User: The target is UPF0237 protein ENW53_05135.

Target sequence: MSAKELAVITVMGRDRPGLVAGISRVLAENEVNIEDISQTILQDMFSMILMVDISSCKVSFEDLDEALQQEGRRLGVKILMQHKKIFDFMHRI

Starting binder: NDAVVRFRRRLQRSEDRLVRRRAGDPDLRRKYRAGLELIMEFFFAAVRRLVGARDDAERRDRIVRRLLRAAERQIAIFERFFDAAAREDERERR

This is the structural model for those sequences.
């Protein structure tokens, strides 16, 4: 079996319909599996964190991040995606 | 206010754990802090709304305790991710 390639996604903003559905759709469209999820709502405020496996994702990390940022702008929330492999590489100084 | 202090201590302990496991990797530390800042932004805003409401003190305390438990769950997912990333980096160092 292939090794998992983990990323964490943090979402914060004003609660509204379609937040989870919109973010999950972007993940599903890119074959990203959700390994763990936690959301918290207080009044009109929304926070969510997801741990995801991107090992089957066919686009680059940067393209996936841009897709999530576009969805975040549409939904009016902040999204931060962090990936462990971004630390590793000979392309980094 | 008191909830804010407790929440900040919890975040500091989490960062200290990461630093102990993976000293000398400033990129991992920086990314860890960036994620925690978003989680903190939510909980600060939530606490401000509770303080401004002037609710019954017992009700306010119950809500604050629920928020701290929710924060702990979100931090735990975050810690699991960064613990896994730190272990993989350790194995790959030369």
């Amino acid at each position: 079996m292939s090794a998992k390639e983990l990323a964490v996604i943090t979402v914060m903003g004003r609660d509204r319909p379609g937040l989870v559905a919109g973010i999950s759709r972007v993940l599903a469209e890119n074959e990203v599996n959700i390994e763990d999820i936690s959301q918290t709502i207080l009044q009109d405020m929304f926070s969510m964190i997801l741990m995801v496996d991107i090992s089957s994702c066919k686009v680059s990390f940067e393209d996936l991040d841009e897709a999530l940022q576009q969805e975040g702008r549409r939904l009016g929330v902040k999204i931060l995606m962090q990936h462990k492999k971004i630390f590793d590489f000979m392309h980094r100084i | 206010n008191d909830a804010v202090v407790r929440f900040r201590r919890r975040l500091q302990r989490s960062e200290d754990r990461l630093v102990r496991r993976r000293a000398g990797d400033p990129d991992l530390r920086r990314k860890y802090r960036a994620g925690l800042e978003l989680i903190m932004e939510f909980f600060f805003a939530a606490v401000r709304r509770l303080v401004g409401a002037r609710d019954d003190a017992e009700r306010r305390d119950r809500i604050v305790r629920r928020l701290l438990r929710a924060a702990e769950r979100q931090i735990a997912i975050f810690e699991r991710f960064f613990d896994a990333a730190a272990r993989e980096d350790e194995r790959e160092r030369r």

Model: All structures and outcomes here are computed, with binding predicted from a model's interface score rather than measured.

User: The first variant changes the binder's Lys31 to Ser, Phe78 to Tyr, Ala84 to Arg and Ala85 to Leu. On the target, Lys31 touches Gln82 and Ile86, Phe78 touches Val8 and Ile49, and Ala85 touches Lys84; Ala84 has no steady partner.

Model: Predicted binding is improved, making this the template, the design that subsequent replacements build on. The pose shifts: Ser31 and Tyr78 hydrogen-bond to target Gln82, Arg84 forms a salt bridge with target Glu35, and Leu85 meets target Leu6. Any of these could contribute.

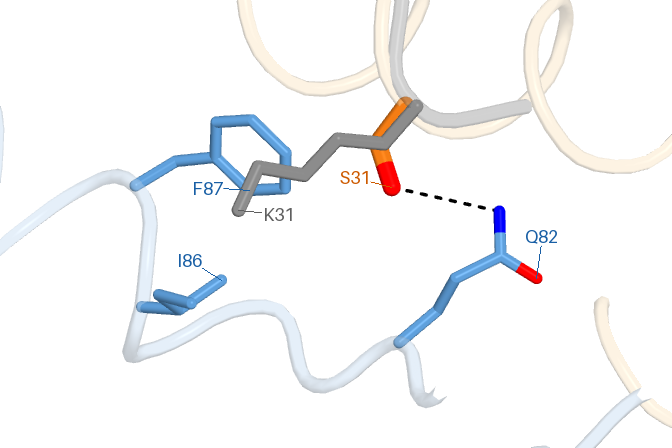
Lys31 to Ser near Gln82, Ile86 and Phe87, with the old side chain gray, the new orange and target residues blue. In every panel, a dashed line is a polar contact in that particular model; the text counts only contacts that most of the models share.

User: What about binder Leu38 to Phe, Phe42 to Leu and Arg84 to Asn? Leu38 and Phe42 flank target Met12, and Arg84 pairs with target Glu35.

Model: This is far inferior by the score. No reliable pose emerges, so contacts cannot explain why.

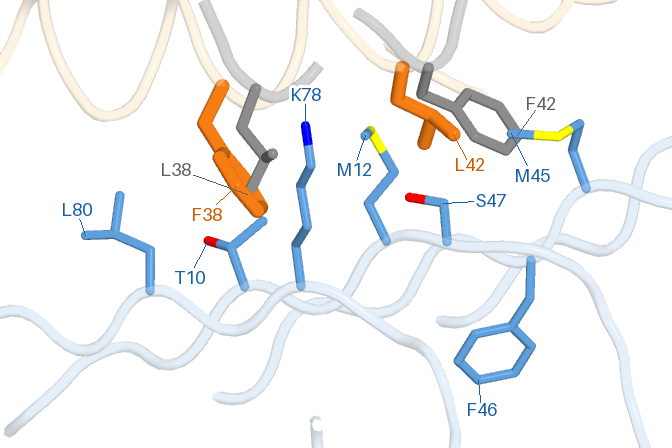
Leu38 to Phe and Phe42 to Leu, with target Thr10, Met12 and Phe46.

User: Try binder Ser31 to Val, Tyr32 to Thr, Leu38 to Trp and Glu88 to Leu. On the target, Ser31 bonds to Gln82, Tyr32 grazes it, Leu38 touches Thr10, Met12 and Lys78, and Glu88 touches Leu6.

Model: Predicted binding is about the same, so the template stays. Val31 retains a backbone hydrogen bond to target Gln82, and Trp38 reaches target Ile79 and Leu80, suggesting room for a large ring.

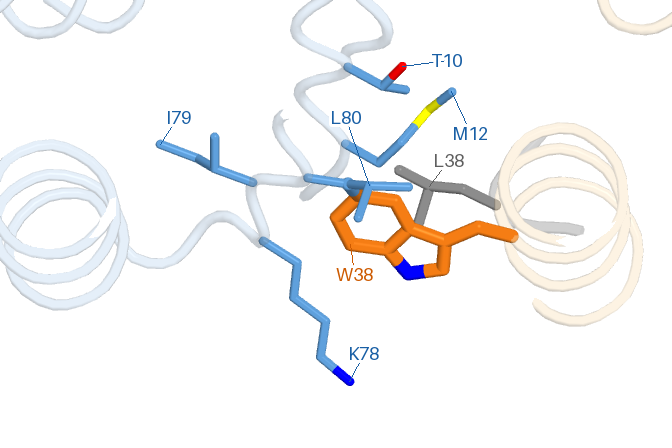
Leu38 to Trp, with target Thr10, Lys78 and Leu80.

User: And binder Glu92 to Ala? The glutamate forms a salt bridge with target Lys85.

Model: The score hardly moves. Ala92 only brushes target Lys84, so that bridge seems dispensable.

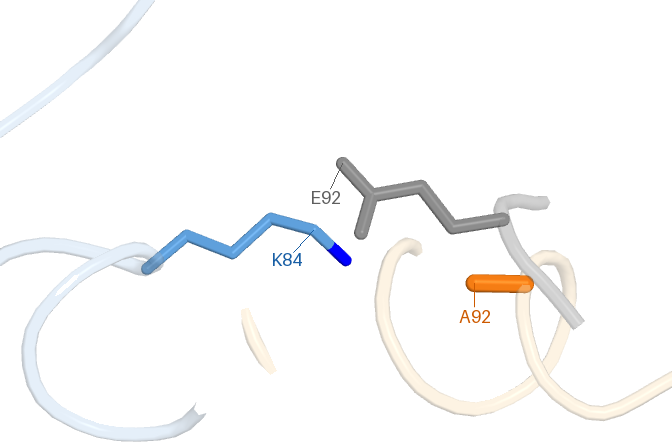
Glu92 to Ala near target Lys84, the old binder overlaid on the new pose.

User: Binder Arg66 just grazes target Leu42. What does Arg66 to Asn do?

Model: It leaves predicted binding essentially unchanged. Asn66 is equally peripheral, which probably explains the tolerance.

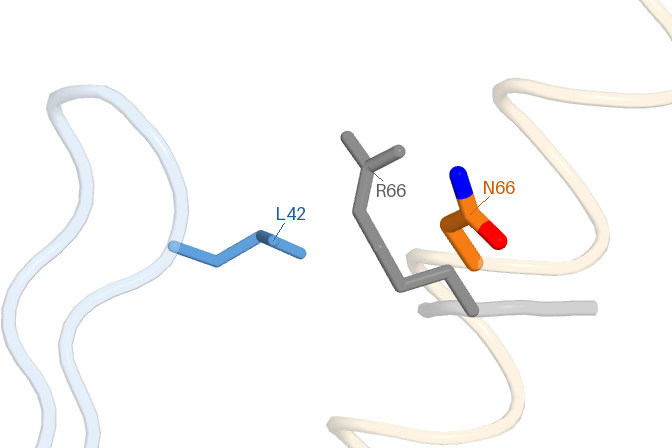
Arg66 to Asn beside target Leu42.

User: How about binder Glu41 to Gln, where the acid pairs with target Lys78?

Model: The variant scores level with the template. Gln41 gives up the salt bridge, which may be worth little because water competes for surface charges.

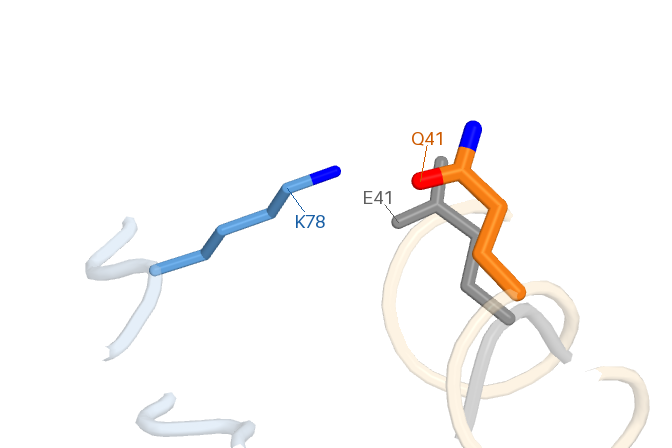
Glu41 to Gln beside target Lys78.

User: Binder Ile77 rests against Ser38 and Ile49 on the target's strands. What about Ile77 to Val?

Model: This is predicted to boost binding and becomes the template. Val77 keeps both partners, while binder Phe42 and Gln74 gain contact with target Thr40, and Gln74 bonds to target Ser38. The smaller side chain may let the helix settle closer.

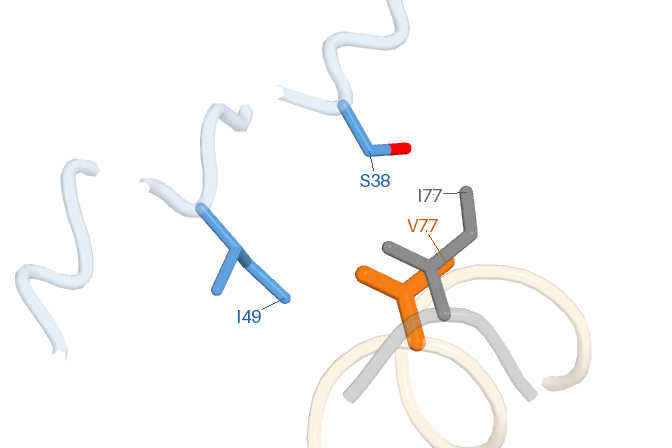
Ile77 to Val, with target Ser38 and Ile49.

User: Next come binder Asp27 to Ala, Gln74 to Arg and Glu88 to Asn. Asp27 lacks a steady partner, Gln74 bonds to target Ser38 and Ser47, and Glu88 touches target Leu6.

Model: The variant is superior by the score, and all three replacements carry forward. Arg74 hydrogen-bonds to both backbone and side chain of target Ser38, Asn88 stays on target Leu6, and Ala27 remains free. Arginine's reach plausibly helps, though so might shedding two acids.

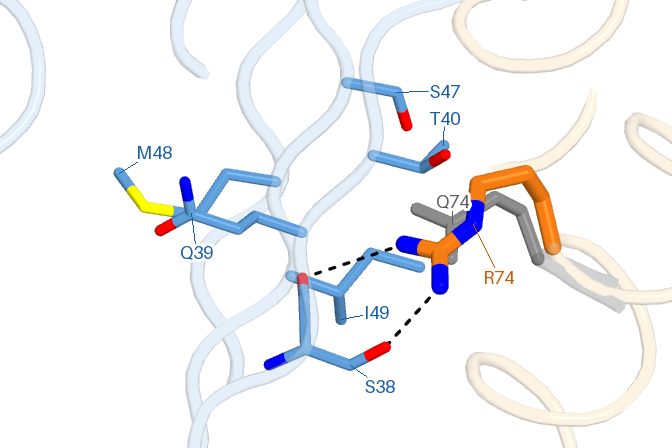
Gln74 to Arg, with target Ser38, Thr40 and Ser47.

User: Consider binder Arg49 to Lys, Val77 to Ile, Leu85 to Asp and Ala86 to Leu. On the target, Arg49 touches Gln43 and Met45, Val77 touches Ser38 and Ile49, and Leu85 touches Leu6, Val8, Lys84 and Phe87; Ala86 has no steady contact.

Model: Predicted binding is reduced. Asp85 loses the leucine's packing and sits near target Asp88, Lys49 loses target Gln43, and Leu86 reaches target Leu6 and Met51. An acid facing a greasy patch is a likely cost, as is undoing Val77.

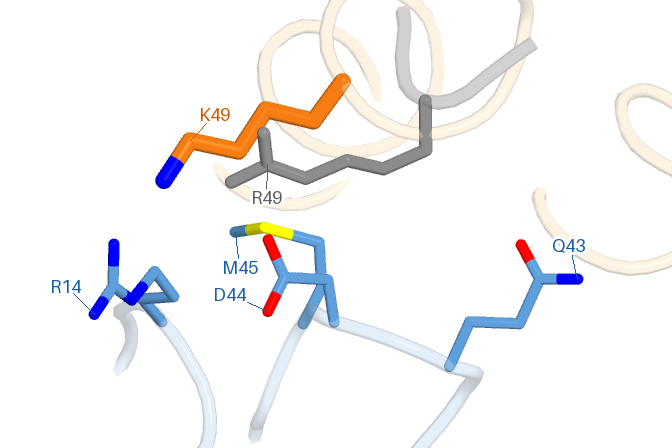
Arg49 to Lys, with target Arg14, Gln43 and Met45.

User: What about binder Leu38 to Phe alone? The leucine touches target Thr10, Lys78 and Leu80.

Model: There is no real change in predicted binding. Phe38 adds target Met12 and Ile79, but binder Glu41 loses target Met12 and Lys78, perhaps offsetting that. This points to the other replacements as the cause of the earlier lost pose.

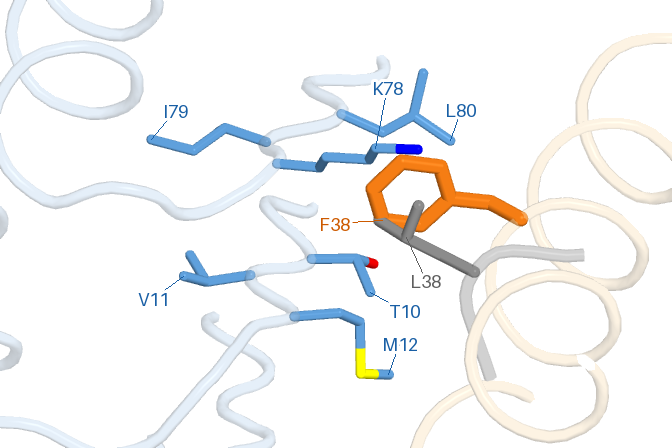
Leu38 to Phe, with target Thr10, Met12 and Leu80.

User: Take binder Tyr78 to Arg, Phe82 to Ser and Arg84 to His. These currently contact target Gln82, Phe87 and Met51, respectively.

Model: The combination is predicted to diminish binding sharply, with no dependable pose. Removing two aromatic rings may strip away packing, but no replacement can be singled out.

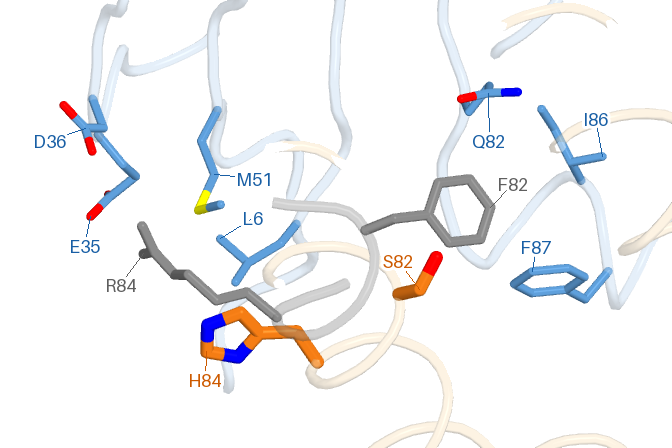
Arg84 to His and Phe82 to Ser, with target Glu35, Met51 and Phe87.

User: And binder Gly35 to Tyr, Ala45 to Phe and Arg49 to Asp? Gly35 skims target Thr10, Leu80 and Gln82, while Ala45 and Arg49 touch target Met45.

Model: It is much inferior by the score. Tyr35 meets target Thr10, but Phe45 and Asp49 have no steady partners. Bulky rings may crowd the helix, and target Asp44 may repel the new acid.

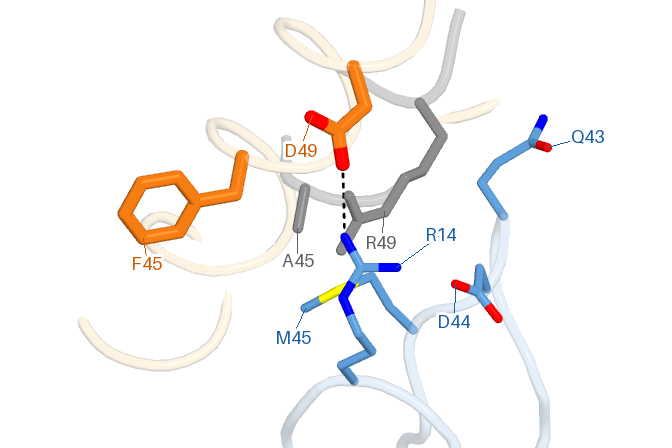
Arg49 to Asp and Ala45 to Phe, with target Asp44 and Met45.

User: Try binder Ser31 to Thr, Glu41 to Tyr, Arg49 to Phe and Glu92 to His. On the target, Ser31 bonds to Gln82, Glu41 pairs with Lys78, Arg49 touches Gln43 and Met45, and Glu92 pairs with Lys84.

Model: Predicted binding is greatly reduced. Both salt bridges vanish, Thr31 keeps only the backbone bond to target Gln82, and Phe49 touches only target Asp44. Positions 31, 41 and 92 tolerate other changes, so losing Arg49 is a reasonable suspect.

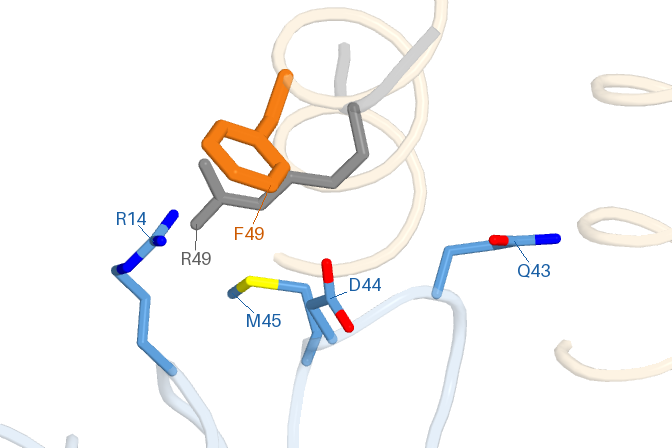
Arg49 to Phe, with target Gln43, Asp44 and Met45.

User: What of binder Phe42 to Tyr, Ala86 to Val, Asn88 to Asp and Asp89 to Thr? Phe42 nestles among target Met12, Met45 and Phe46, Ala86 is free, Asn88 touches target Leu6, and Asp89 touches target Lys84.

Model: The score holds steady, and so does the template. Tyr42 keeps most of the packing and hydrogen-bonds to the backbone of target Leu42 and Met45, while binder Asp88 pairs with target Lys84. Preserving the ring probably keeps that site satisfied.

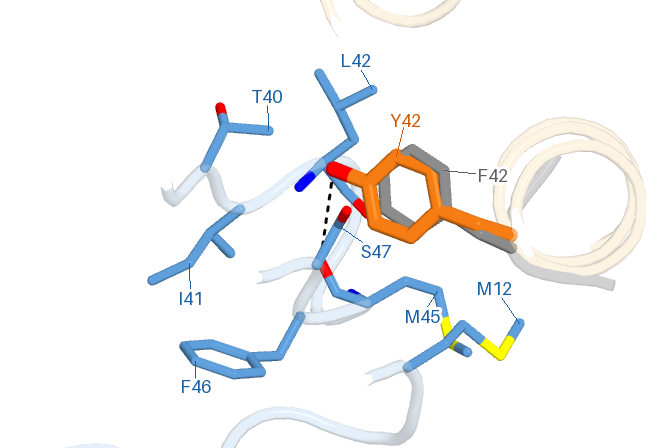
Phe42 to Tyr, with target Met12, Leu42 and Met45.

User: Now binder Asp25 to Asn, Phe42 to Leu and Arg74 to Ser. Asp25 grazes target Met90, Phe42 sits by target Met12 and Phe46, and Arg74 bonds to target Ser38.

Model: By the score, this is far inferior. Leu42 loses target Thr40 and Phe46, and Ser74 bonds to target Ser47 instead of Ser38. Both shorter side chains may leave gaps.

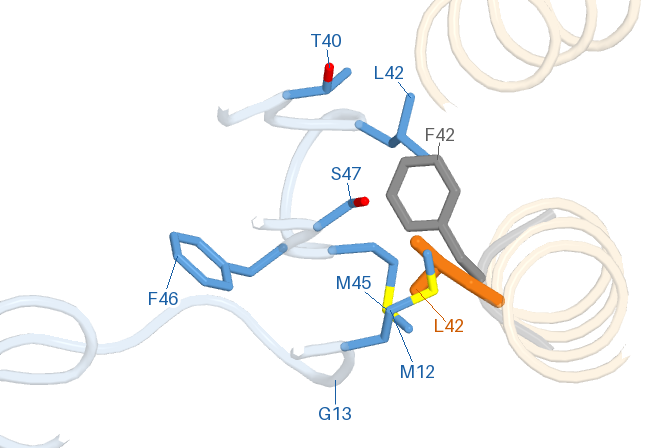
Phe42 to Leu, with target Met12, Thr40 and Phe46.

User: How about binder Arg74 to Glu, Val77 to Ile and Arg93 to Glu? Arg74 and Val77 both contact target Ser38, and Arg93 pairs with target Asp88.

Model: These are predicted to diminish binding greatly. Glu74 bonds to target Thr40 and Ser47, Ile77 keeps the valine's partners, and Glu93 loses the salt bridge. Giving up Arg74's hold on target Ser38 may matter, alongside the added negative charge and bulkier Ile77.

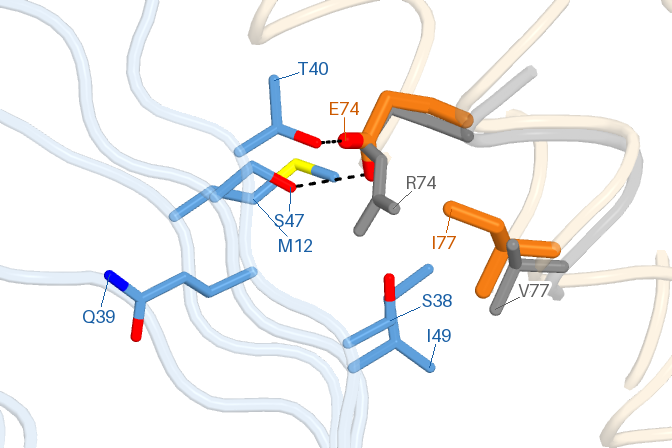
Arg74 to Glu and Val77 to Ile, with target Ser38, Thr40 and Ser47.

User: Binder Asp89 touches target Lys84 and lies near target Asp88. What does Asp89 to Ala do?

Model: Predicted binding is improved, and this becomes the template. Ala89 stays against target Lys84, while binder Phe81 gains target Val8. Relief of charge repulsion is the likely reason; the earlier Thr89 variant may have masked that benefit by adding an acid next door.

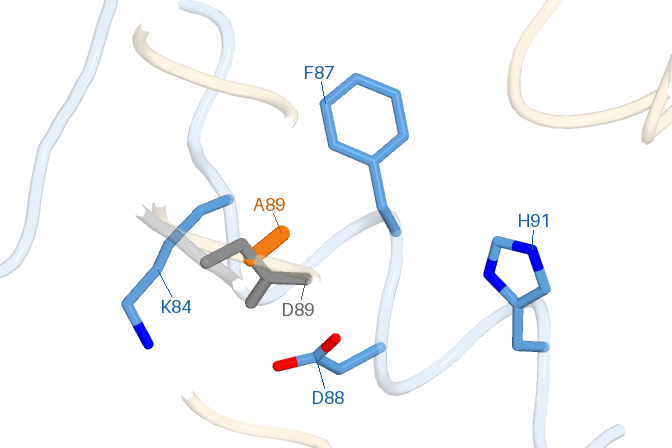
Asp89 to Ala, with target Lys84 and Asp88.

User: And binder Phe82 to Met? The ring lies against target Gln82 and Phe87.

Model: Predicted binding is about unchanged, so Phe82 stays. Met82 keeps both partners and adds target Val8, suggesting that a flexible hydrophobic side chain serves equally well.

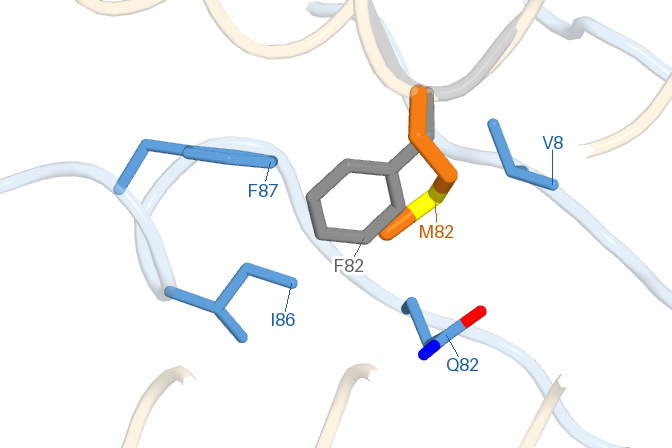
Phe82 to Met, with target Val8, Gln82 and Phe87.

User: Which design is best overall, and what does this target want?

Model: The Ala89 template is best, far superior to the start by the score. It carries Ala27, Ser31, Arg74, Val77, Tyr78, Arg84, Leu85, Asn88 and Ala89.

Its sequence: NDAVVRFRRRLQRSEDRLVRRRAGDPALRRSYRAGLELIMEFFFAAVRRLVGARDDAERRDRIVRRLLRAAERRIAVYERFFDRLARNAERERR

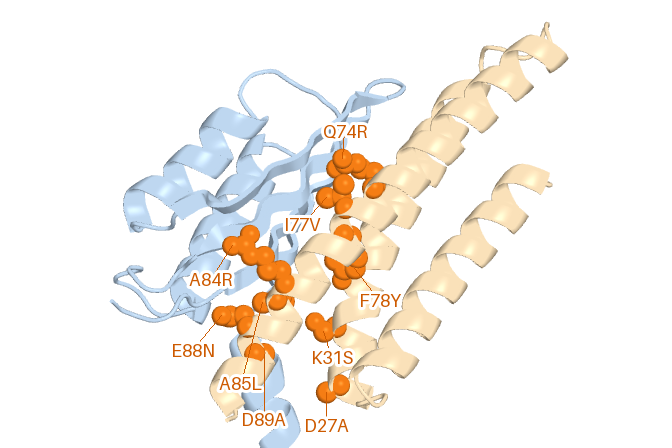
The final complex, target pale blue and binder pale orange, with side chains changed from the start as orange spheres.

The predictions favor two binder helices laying hydrophobic side chains across the target's strands. These include an aromatic at 42 by target Met12 and Phe46, Phe81 and Leu85 around target Val8, and Phe or Met at 82 against target Phe87. Position 38 accepts leucine or a large ring, while 77 prefers valine to isoleucine.

The favored polar contacts are binder Ser31 and Tyr78 with target Gln82, binder Arg74 with target Ser38, binder Arg84 with target Glu35, and binder Arg49 with target Gln43 and Asp44, though none is tested alone. Binder Glu41, Arg66 and Glu92 appear individually dispensable.

The predictions argue against an acid at binder position 89, near target Asp88. Less certainly, since these changes come in groups, they disfavor acids at 49, 74 and 85, leucine at 42, and bulky rings at 35, 45 and 49.